User: What surface does this antibody Fv cover on the YueH-like protein from Anoxybacillus?

Target: MSKMKIRKTCIHQDSTQQNVYIYENKKEQYIVVAIPYLEWSMHVTYDDFTHIESRLQQSLANVLDEQYVRPLAMKLAQWMREM

Starting Fv: VH: EVQLVESGGGLVKPGGSLRLSCAASGFTFSNYIMHWVRQTPEKRLEWVATILMVTGKAYFPDSVKGRFTISRDNAKNSLYLQMNSLRAEDTAVYYCARQIIDPDTILFAALDVWGQGTTVTVSS VL: DIVMTQTPLSLSVTPGQPASISCKSSQRVDDEGLPSQLNWYLQKPGQSPQLLIYYGSKRASGVPDRFSGSGSGTDFTLKISRVEAEDVGVYYCMQSFQYPDTFGGGTKVEIK

Predicted complex (target, then binder):
Amino acid sequence: MSKMKIRKTCIHQDSTQQNVYIYENKKEQYIVVAIPYLEWSMHVTYDDFTHIESRLQQSLANVLDEQYVRPLAMKLAQWMREM
Amino acid sequence: EVQLVESGGGLVKPGGSLRLSCAASGFTFSNYIMHWVRQTPEKRLEWVATILMVTGKAYFPDSVKGRFTISRDNAKNSLYLQMNSLRAEDTAVYYCARQIIDPDTILFAALDVWGQGTTVTVSS
Amino acid sequence: DIVMTQTPLSLSVTPGQPASISCKSSQRVDDEGLPSQLNWYLQKPGQSPQLLIYYGSKRASGVPDRFSGSGSGTDFTLKISRVEAEDVGVYYCMQSFQYPDTFGGGTKVEIK
Repeated sequence: MSKMKIRKTCIHQDSTQQNVYIYENKKEQYIVVAIPYLEWSMHVTYDDFTHIESRLQQSLANVLDEQYVRPLAMKLAQWMREM
Repeated sequence: EVQLVESGGGLVKPGGSLRLSCAASGFTFSNYIMHWVRQTPEKRLEWVATILMVTGKAYFPDSVKGRFTISRDNAKNSLYLQMNSLRAEDTAVYYCARQIIDPDTILFAALDVWGQGTTVTVSS
Repeated sequence: DIVMTQTPLSLSVTPGQPASISCKSSQRVDDEGLPSQLNWYLQKPGQSPQLLIYYGSKRASGVPDRFSGSGSGTDFTLKISRVEAEDVGVYYCMQSFQYPDTFGGGTKVEIK
């Protein structure tokens, strides 16, 4: 009951597309998202899912300029929901 | 009933400081991203600050960055804006506002609840 | 920063007639598969702003169906199918796609 999806997105305006790795373990009820380009990853349990966008913004702020944080956080949150 | 009530506005000279408060009721305050938005005498709306729910990470436009700080006390259902080094252009009505979560998308959306505002006048 | 441009600056409308307000952003406020981060607010005289529309077209709770929003990307429109006296005020669009959040300059709606 686990799966991985690889998505692609530009991280900065006009950048090349970058890989986003999303791993879900349904039995243990967590998701891990990783973006190697940013040297960034995050582990999220299902209990935290309704607050996921806020948590993504908090974490991404350590590796991105403010203007790129919210668009990427929204996209990741949607992709995690789609798992 | 969901309510936000701002207080702490007043008249202050340039270079002075003020602290604004926003009392929240009728909802689980700790679950919401909160904002300050101001309206200038020319009726323009300007975003002033955002504070995230858990760690209190904050965001500001360049116009106030370094001069304003935002904080929250989830136990008291309260939001604060500390304004330092005030300038004439900071004269405005200051609103606190709550950011809605859409139940279908589970994404943050618009500012659905605004307080009545508190007036800050910065004048020599 | 994303600049939000509203037109017209003001409208005088005969009661019962339609009104239309345009909001254009200097860059996209949406992304593929995500809702537009474009909001509409009404500020009635003497009141704080109130939410009308979010996600470009979704009505907030309690908002009459005579208000509708449309558009995508950089071009958005708010329509009032039949203007009533209580619709008088200033309408603002706002993007919440990226920091800093930015508002349009406002459109004042009056009754003739």

Expert: It covers a mostly helical face. The heavy chain lies over His51 through Gln58 and reaches Glu66 and Arg81, while the light chain centres on Arg70, Pro71, Met74 and Lys75. All structures and binding outcomes here are computed predictions, not measurements. H: and L: mark the antibody chains, each numbered sequentially, and target residues have no prefix.

User: What does H:N31R + L:G33L do?

Expert: H:Asn31 hydrogen-bonds to His51, and L:Gly33 grazes Gln78. The variant is predicted to bind about as well, so the start remains the running best. The leucine gains a backbone bond to Gln78 and rests against Trp79, but the arginine gives up the His51 bond. Gains and losses may cancel.

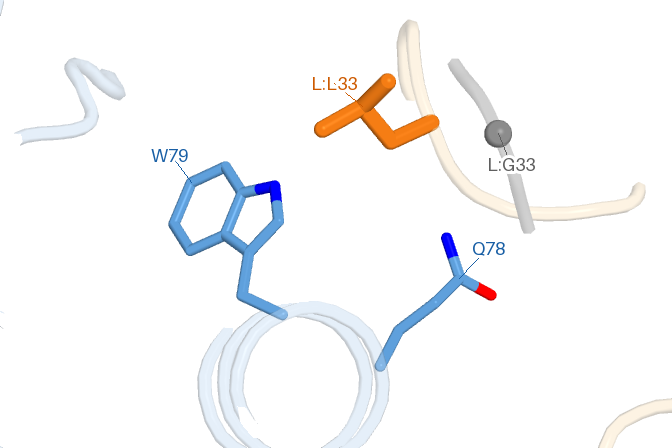
L:G33L beside Gln78 and Trp79, with the old side chain gray, the new one orange and target residues blue. In every panel, a dashed line is a polar contact in that particular model; a bond that most other predictions lack is treated as absent in the text.

User: And H:I106K?

Expert: H:Ile106, in CDR-H3, only brushes Phe49 and Arg81. This swap is predicted to bind better and joins the running best. Lysine lies against Arg81, and neighbouring H:Leu107 meets Met74. Since lysine and arginine are both positive, their contact probably relies on lysine's long hydrocarbon stem.

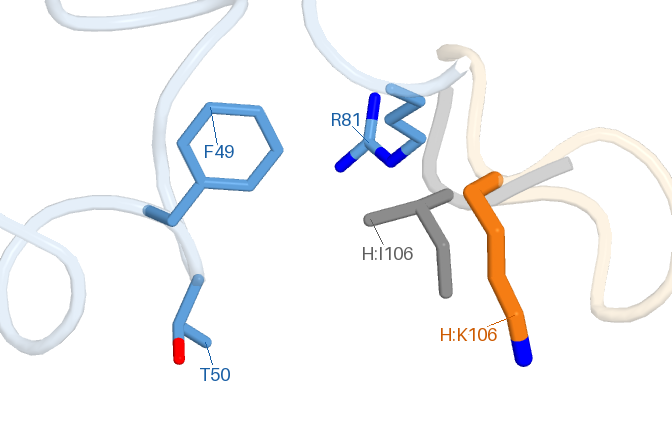
H:I106K with Phe49, Thr50 and Arg81.

User: How about L:D31W + L:Y99S?

Expert: L:Asp31 forms a salt bridge with Lys75, while L:Tyr99 hydrogen-bonds to Gln57 and leans on Glu66 and Arg70. The pair is predicted to bind far worse. Tryptophan meets Cys10, Ile11 and Pro71 instead, and serine bonds to Glu66. These contacts apparently cannot replace the charge pair and tyrosine ring.

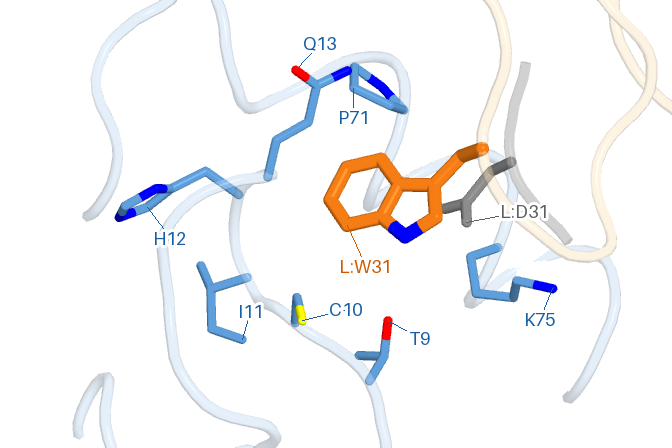
L:D31W with Cys10, Ile11, Pro71 and Lys75.

User: What happens with L:S96D + L:Y99D?

Expert: Both sit in CDR-L3 by Arg70, which L:Ser96 holds through a backbone bond and L:Tyr99 through packing. Predicted binding is far worse, with no reliable pose to inspect. Added acids might seem to suit an arginine, but they could repel nearby Glu66.

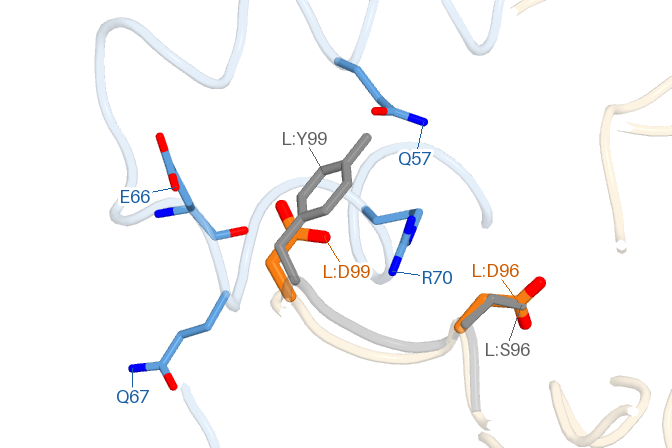
L:S96D + L:Y99D laid onto the earlier design's pose, with Gln57, Glu66, Gln67 and Arg70.

User: What about H:N31D + L:G33D?

Expert: In the running best, H:Asn31 skims His51 and L:Gly33 skims Gln78. The prediction is essentially unchanged, and neither swap is kept. H:Asp31 hydrogen-bonds to His51, while L:Asp33 touches Lys75 and Trp79 and makes a backbone bond to Gln78. Packing lost elsewhere may offset this.

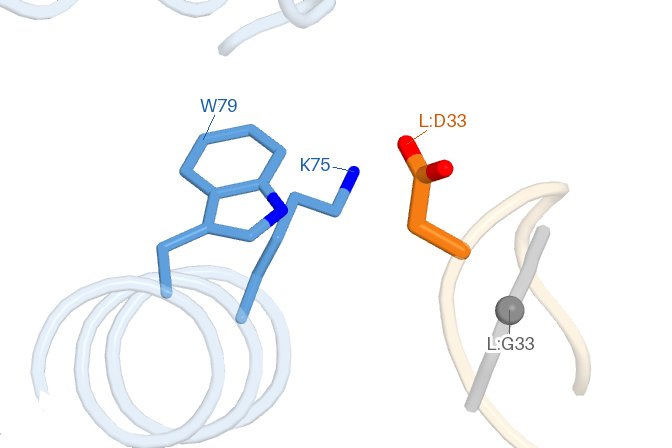
L:G33D near Lys75 and Trp79.

User: And H:F108R + L:D101N?

Expert: H:Phe108 covers Glu53 and Ser54, with a backbone bond to Glu53, and L:Asp101 forms a salt bridge with Arg70. This variant is predicted to bind far worse, and its placement is uncertain. Removing Arg70's partner charge while adding a positive one nearby is a plausible cause.

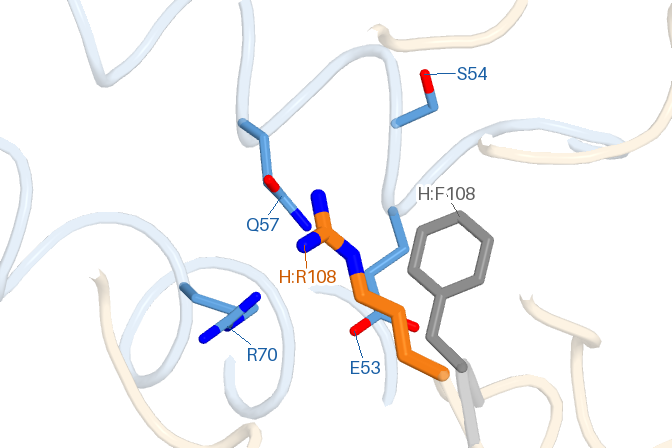
H:F108R laid onto the earlier design's pose, with Glu53, Ser54, Gln57 and Arg70.

User: How does L:F97Y fare?

Expert: L:Phe97 rests on Pro71. Tyrosine is predicted to bind similarly and is not carried forward. Its ring makes the same contact, so the hydroxyl seems to add little.

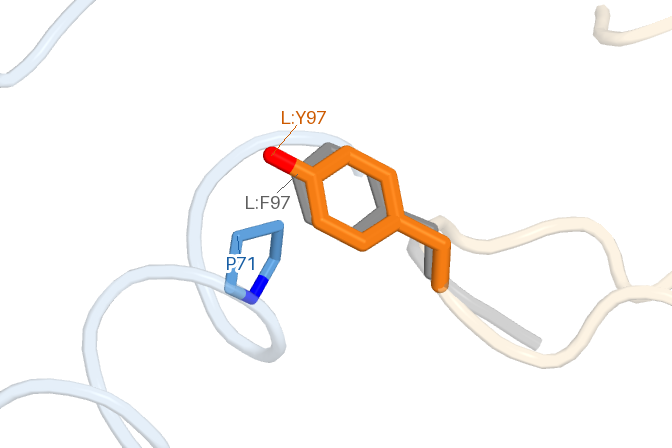
L:F97Y beside Pro71.

User: What does L:Y99D do alone?

Expert: L:Tyr99 spans Gln57, Glu66 and Arg70. The single swap is predicted to bind far worse, and no trustworthy pose emerges. This isolates position 99 as sensitive. Aspartate, like serine earlier, probably lacks the reach and flat surface to serve those residues together.

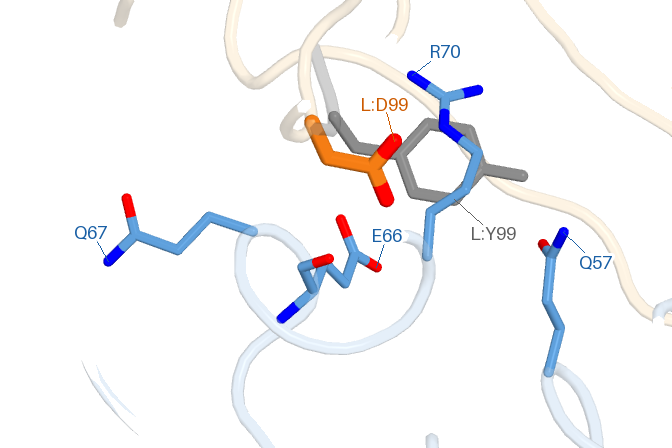
L:Y99D laid onto the earlier design's pose, with Gln57, Glu66, Gln67 and Arg70.

User: And H:K57T?

Expert: H:Lys57, in CDR-H2, hardly reaches Gln58 and Ala61. Predicted binding stays level, so the running best stands. Threonine is just as loosely engaged, suggesting a peripheral position.

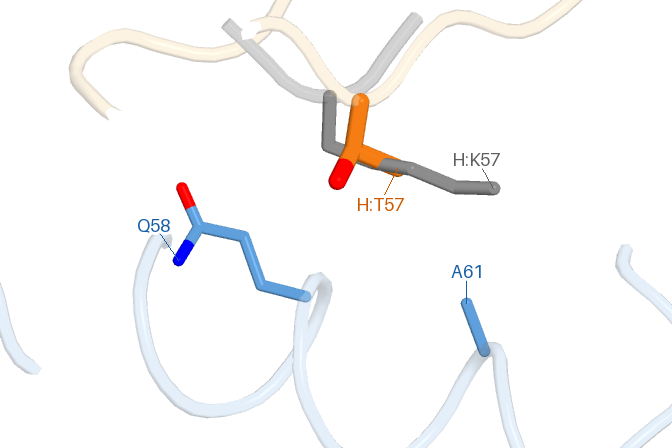
H:K57T near Gln58 and Ala61.

User: What about H:I33F + H:F108I?

Expert: H:Ile33 has no consistent target contact, while H:Phe108 lies over Glu53 and Ser54. Together the swaps are predicted to bind better, and both enter the running best. H:Phe33 covers Ser54 and Gln57, and H:Ile108 keeps the Glu53 contacts while reaching Arg70. The smaller residue may make room for the new ring, though neither swap can be credited alone.

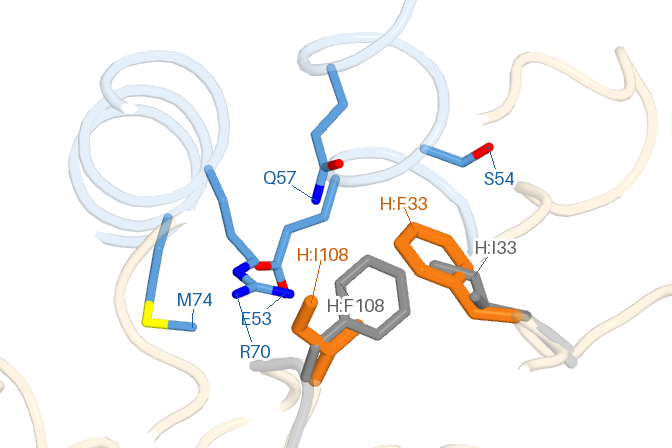
H:I33F + H:F108I with Glu53, Ser54, Gln57 and Arg70.

User: How does H:M53S fare?

Expert: H:Met53 nestles against His51 and Ser54, with a backbone bond to the latter. With serine, the Fv is predicted to bind far worse. It bonds to Gln58 instead, H:Leu52 loses its packing against Ser54 and Gln57, and H:Asn31 loses a bond to His51. Serine may be too short to hold this loop against His51.

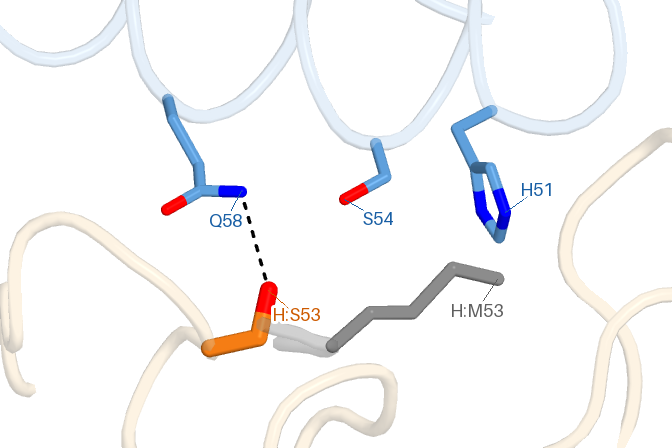
H:M53S with His51, Ser54 and Gln58.

User: And H:F33K + H:I108F + L:D31W?

Expert: H:Phe33 touches Ser54 and Gln57, H:Ile108 touches Glu53 and Arg70, and L:Asp31 pairs with Lys75. The combination is predicted to bind far worse. H:Phe108 resumes its earlier contacts, but the lysine sits near positive Arg70, and tryptophan again trades the salt bridge for packing. Both charge changes probably hurt.

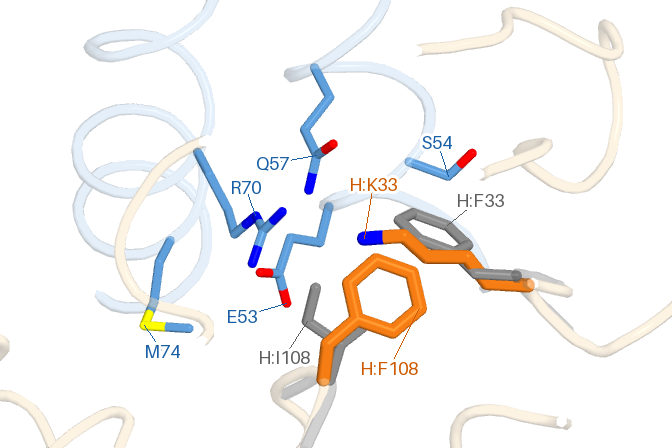
H:F33K + H:I108F with Glu53, Ser54, Gln57 and Arg70.

User: What happens with H:M53D + H:I108T + L:Q98S?

Expert: H:Met53 contacts His51 and Ser54, H:Ile108 contacts Glu53 and Arg70, and L:Gln98 contacts Gln67, Arg70 and Pro71. This variant is predicted to bind better and becomes the running best. Aspartate stays against His51 and hydrogen-bonds to it and Ser54. Threonine adds a side-chain bond to Glu53, and serine bonds to Gln67's backbone. Well-placed polar groups seem to suit these polar partners, although their separate contributions are unknown.

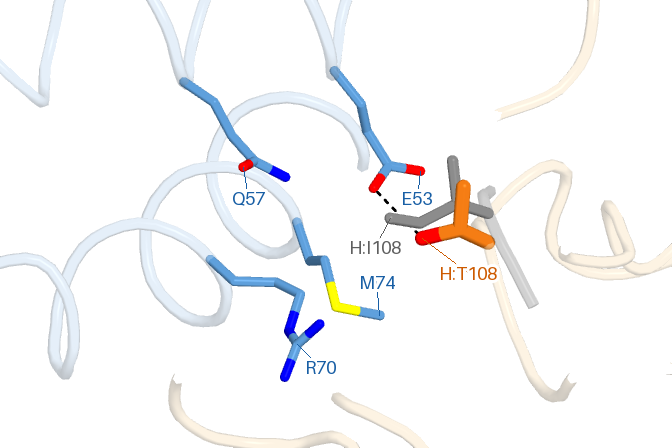
H:I108T with Glu53, Gln57, Arg70 and Met74.

User: How about H:V54N + H:L107K + L:F97G?

Expert: H:Val54 leans on His51, H:Leu107 on Met74 and L:Phe97 on Pro71. Binding is predicted to be worse. Asparagine keeps His51, and lysine keeps Met74 while bonding to Gln78, but glycine retains only a backbone bond to Arg70. Losing the ring on Pro71, which tyrosine preserved, may contribute.

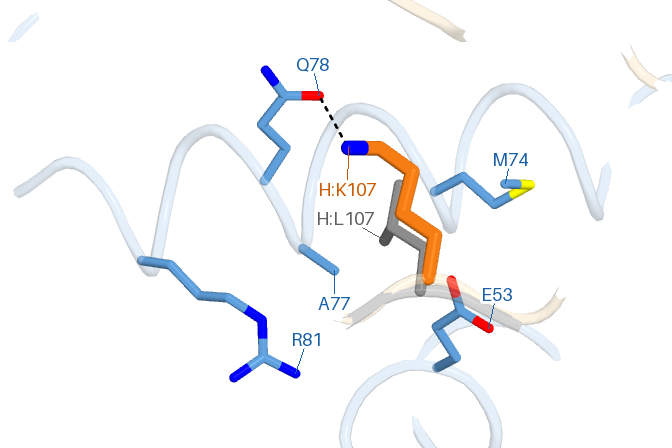
H:L107K with Glu53, Met74, Gln78 and Arg81.

User: And L:L34M?

Expert: L:Leu34, in CDR-L1, sits on Pro71, Met74 and Lys75. The predictions show no real difference, so leucine stays. Methionine exchanges Pro71 for Gln78, suggesting that either hydrophobic side chain fits.

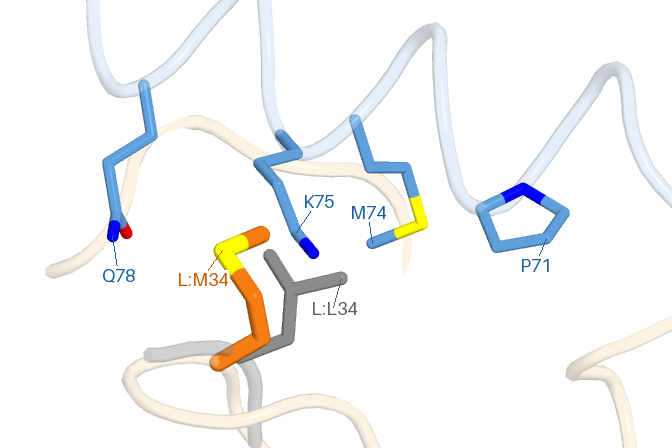
L:L34M with Pro71, Met74, Lys75 and Gln78.

User: What does H:T55W + H:T105R + H:K106D do?

Expert: H:Thr55 bonds to Ser54 and touches Arg55 and Gln58. H:Thr105 grazes Arg81, which H:Lys106 holds by packing and a backbone bond. The variant is predicted to bind far worse. Arginine bonds to Gln78, but tryptophan keeps only Gln58, aspartate lands near negative Glu53, and H:Thr108 loses its hold on Glu53. Repulsion and lost hydrogen bonds are likely causes.

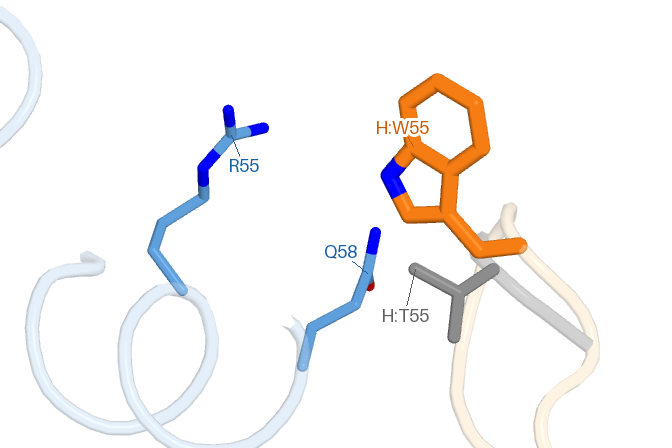
H:T55W with Arg55 and Gln58, the old binder laid onto the new pose.

User: Which design is best overall?

Expert: The one carrying H:I33F + H:M53D + H:I106K + H:F108T + L:Q98S, which is predicted to bind far better than the start.

Its sequence: VH: EVQLVESGGGLVKPGGSLRLSCAASGFTFSNYFMHWVRQTPEKRLEWVATILDVTGKAYFPDSVKGRFTISRDNAKNSLYLQMNSLRAEDTAVYYCARQIIDPDTKLTAALDVWGQGTTVTVSS VL: DIVMTQTPLSLSVTPGQPASISCKSSQRVDDEGLPSQLNWYLQKPGQSPQLLIYYGSKRASGVPDRFSGSGSGTDFTLKISRVEAEDVGVYYCMQSFSYPDTFGGGTKVEIK

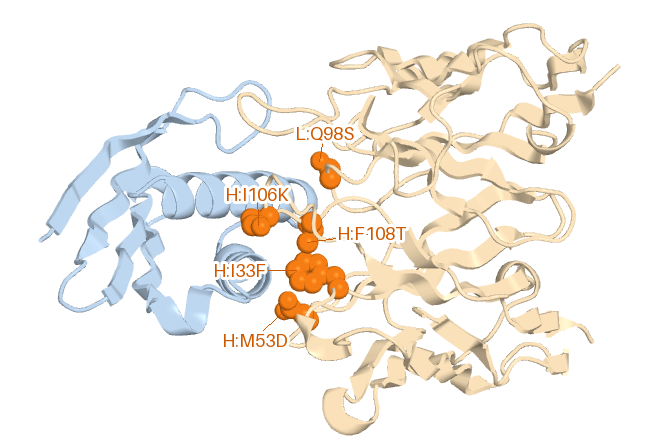
The whole final complex, with the target pale blue, the binder pale orange and side chains that differ from the start as orange spheres.

User: What does this target want from a binder?

Expert: On the light chain, the predictions favor L:Tyr99 spanning Gln57, Glu66 and Arg70, with acids at L:31 and L:101 facing Lys75 and Arg70. They also favor a ring at L:97 over Pro71, leucine or methionine at L:34 over Met74, and serine at L:98 beside Gln67.

On the heavy chain, they favor a ring at H:33 over Ser54, lysine at H:106 along Arg81, and compact hydrogen-bonding residues (H:Asp53, H:Thr55 and H:Thr108) around His51, Glu53 and Ser54.

They disfavor shortening L:Tyr99, serine at H:53, removing the light chain's salt bridges, and placing like charges beside Arg70 or Glu53. Single swaps support the effects at L:99, H:Ser53 and H:Lys106, while most other preferences are inferred from combined swaps.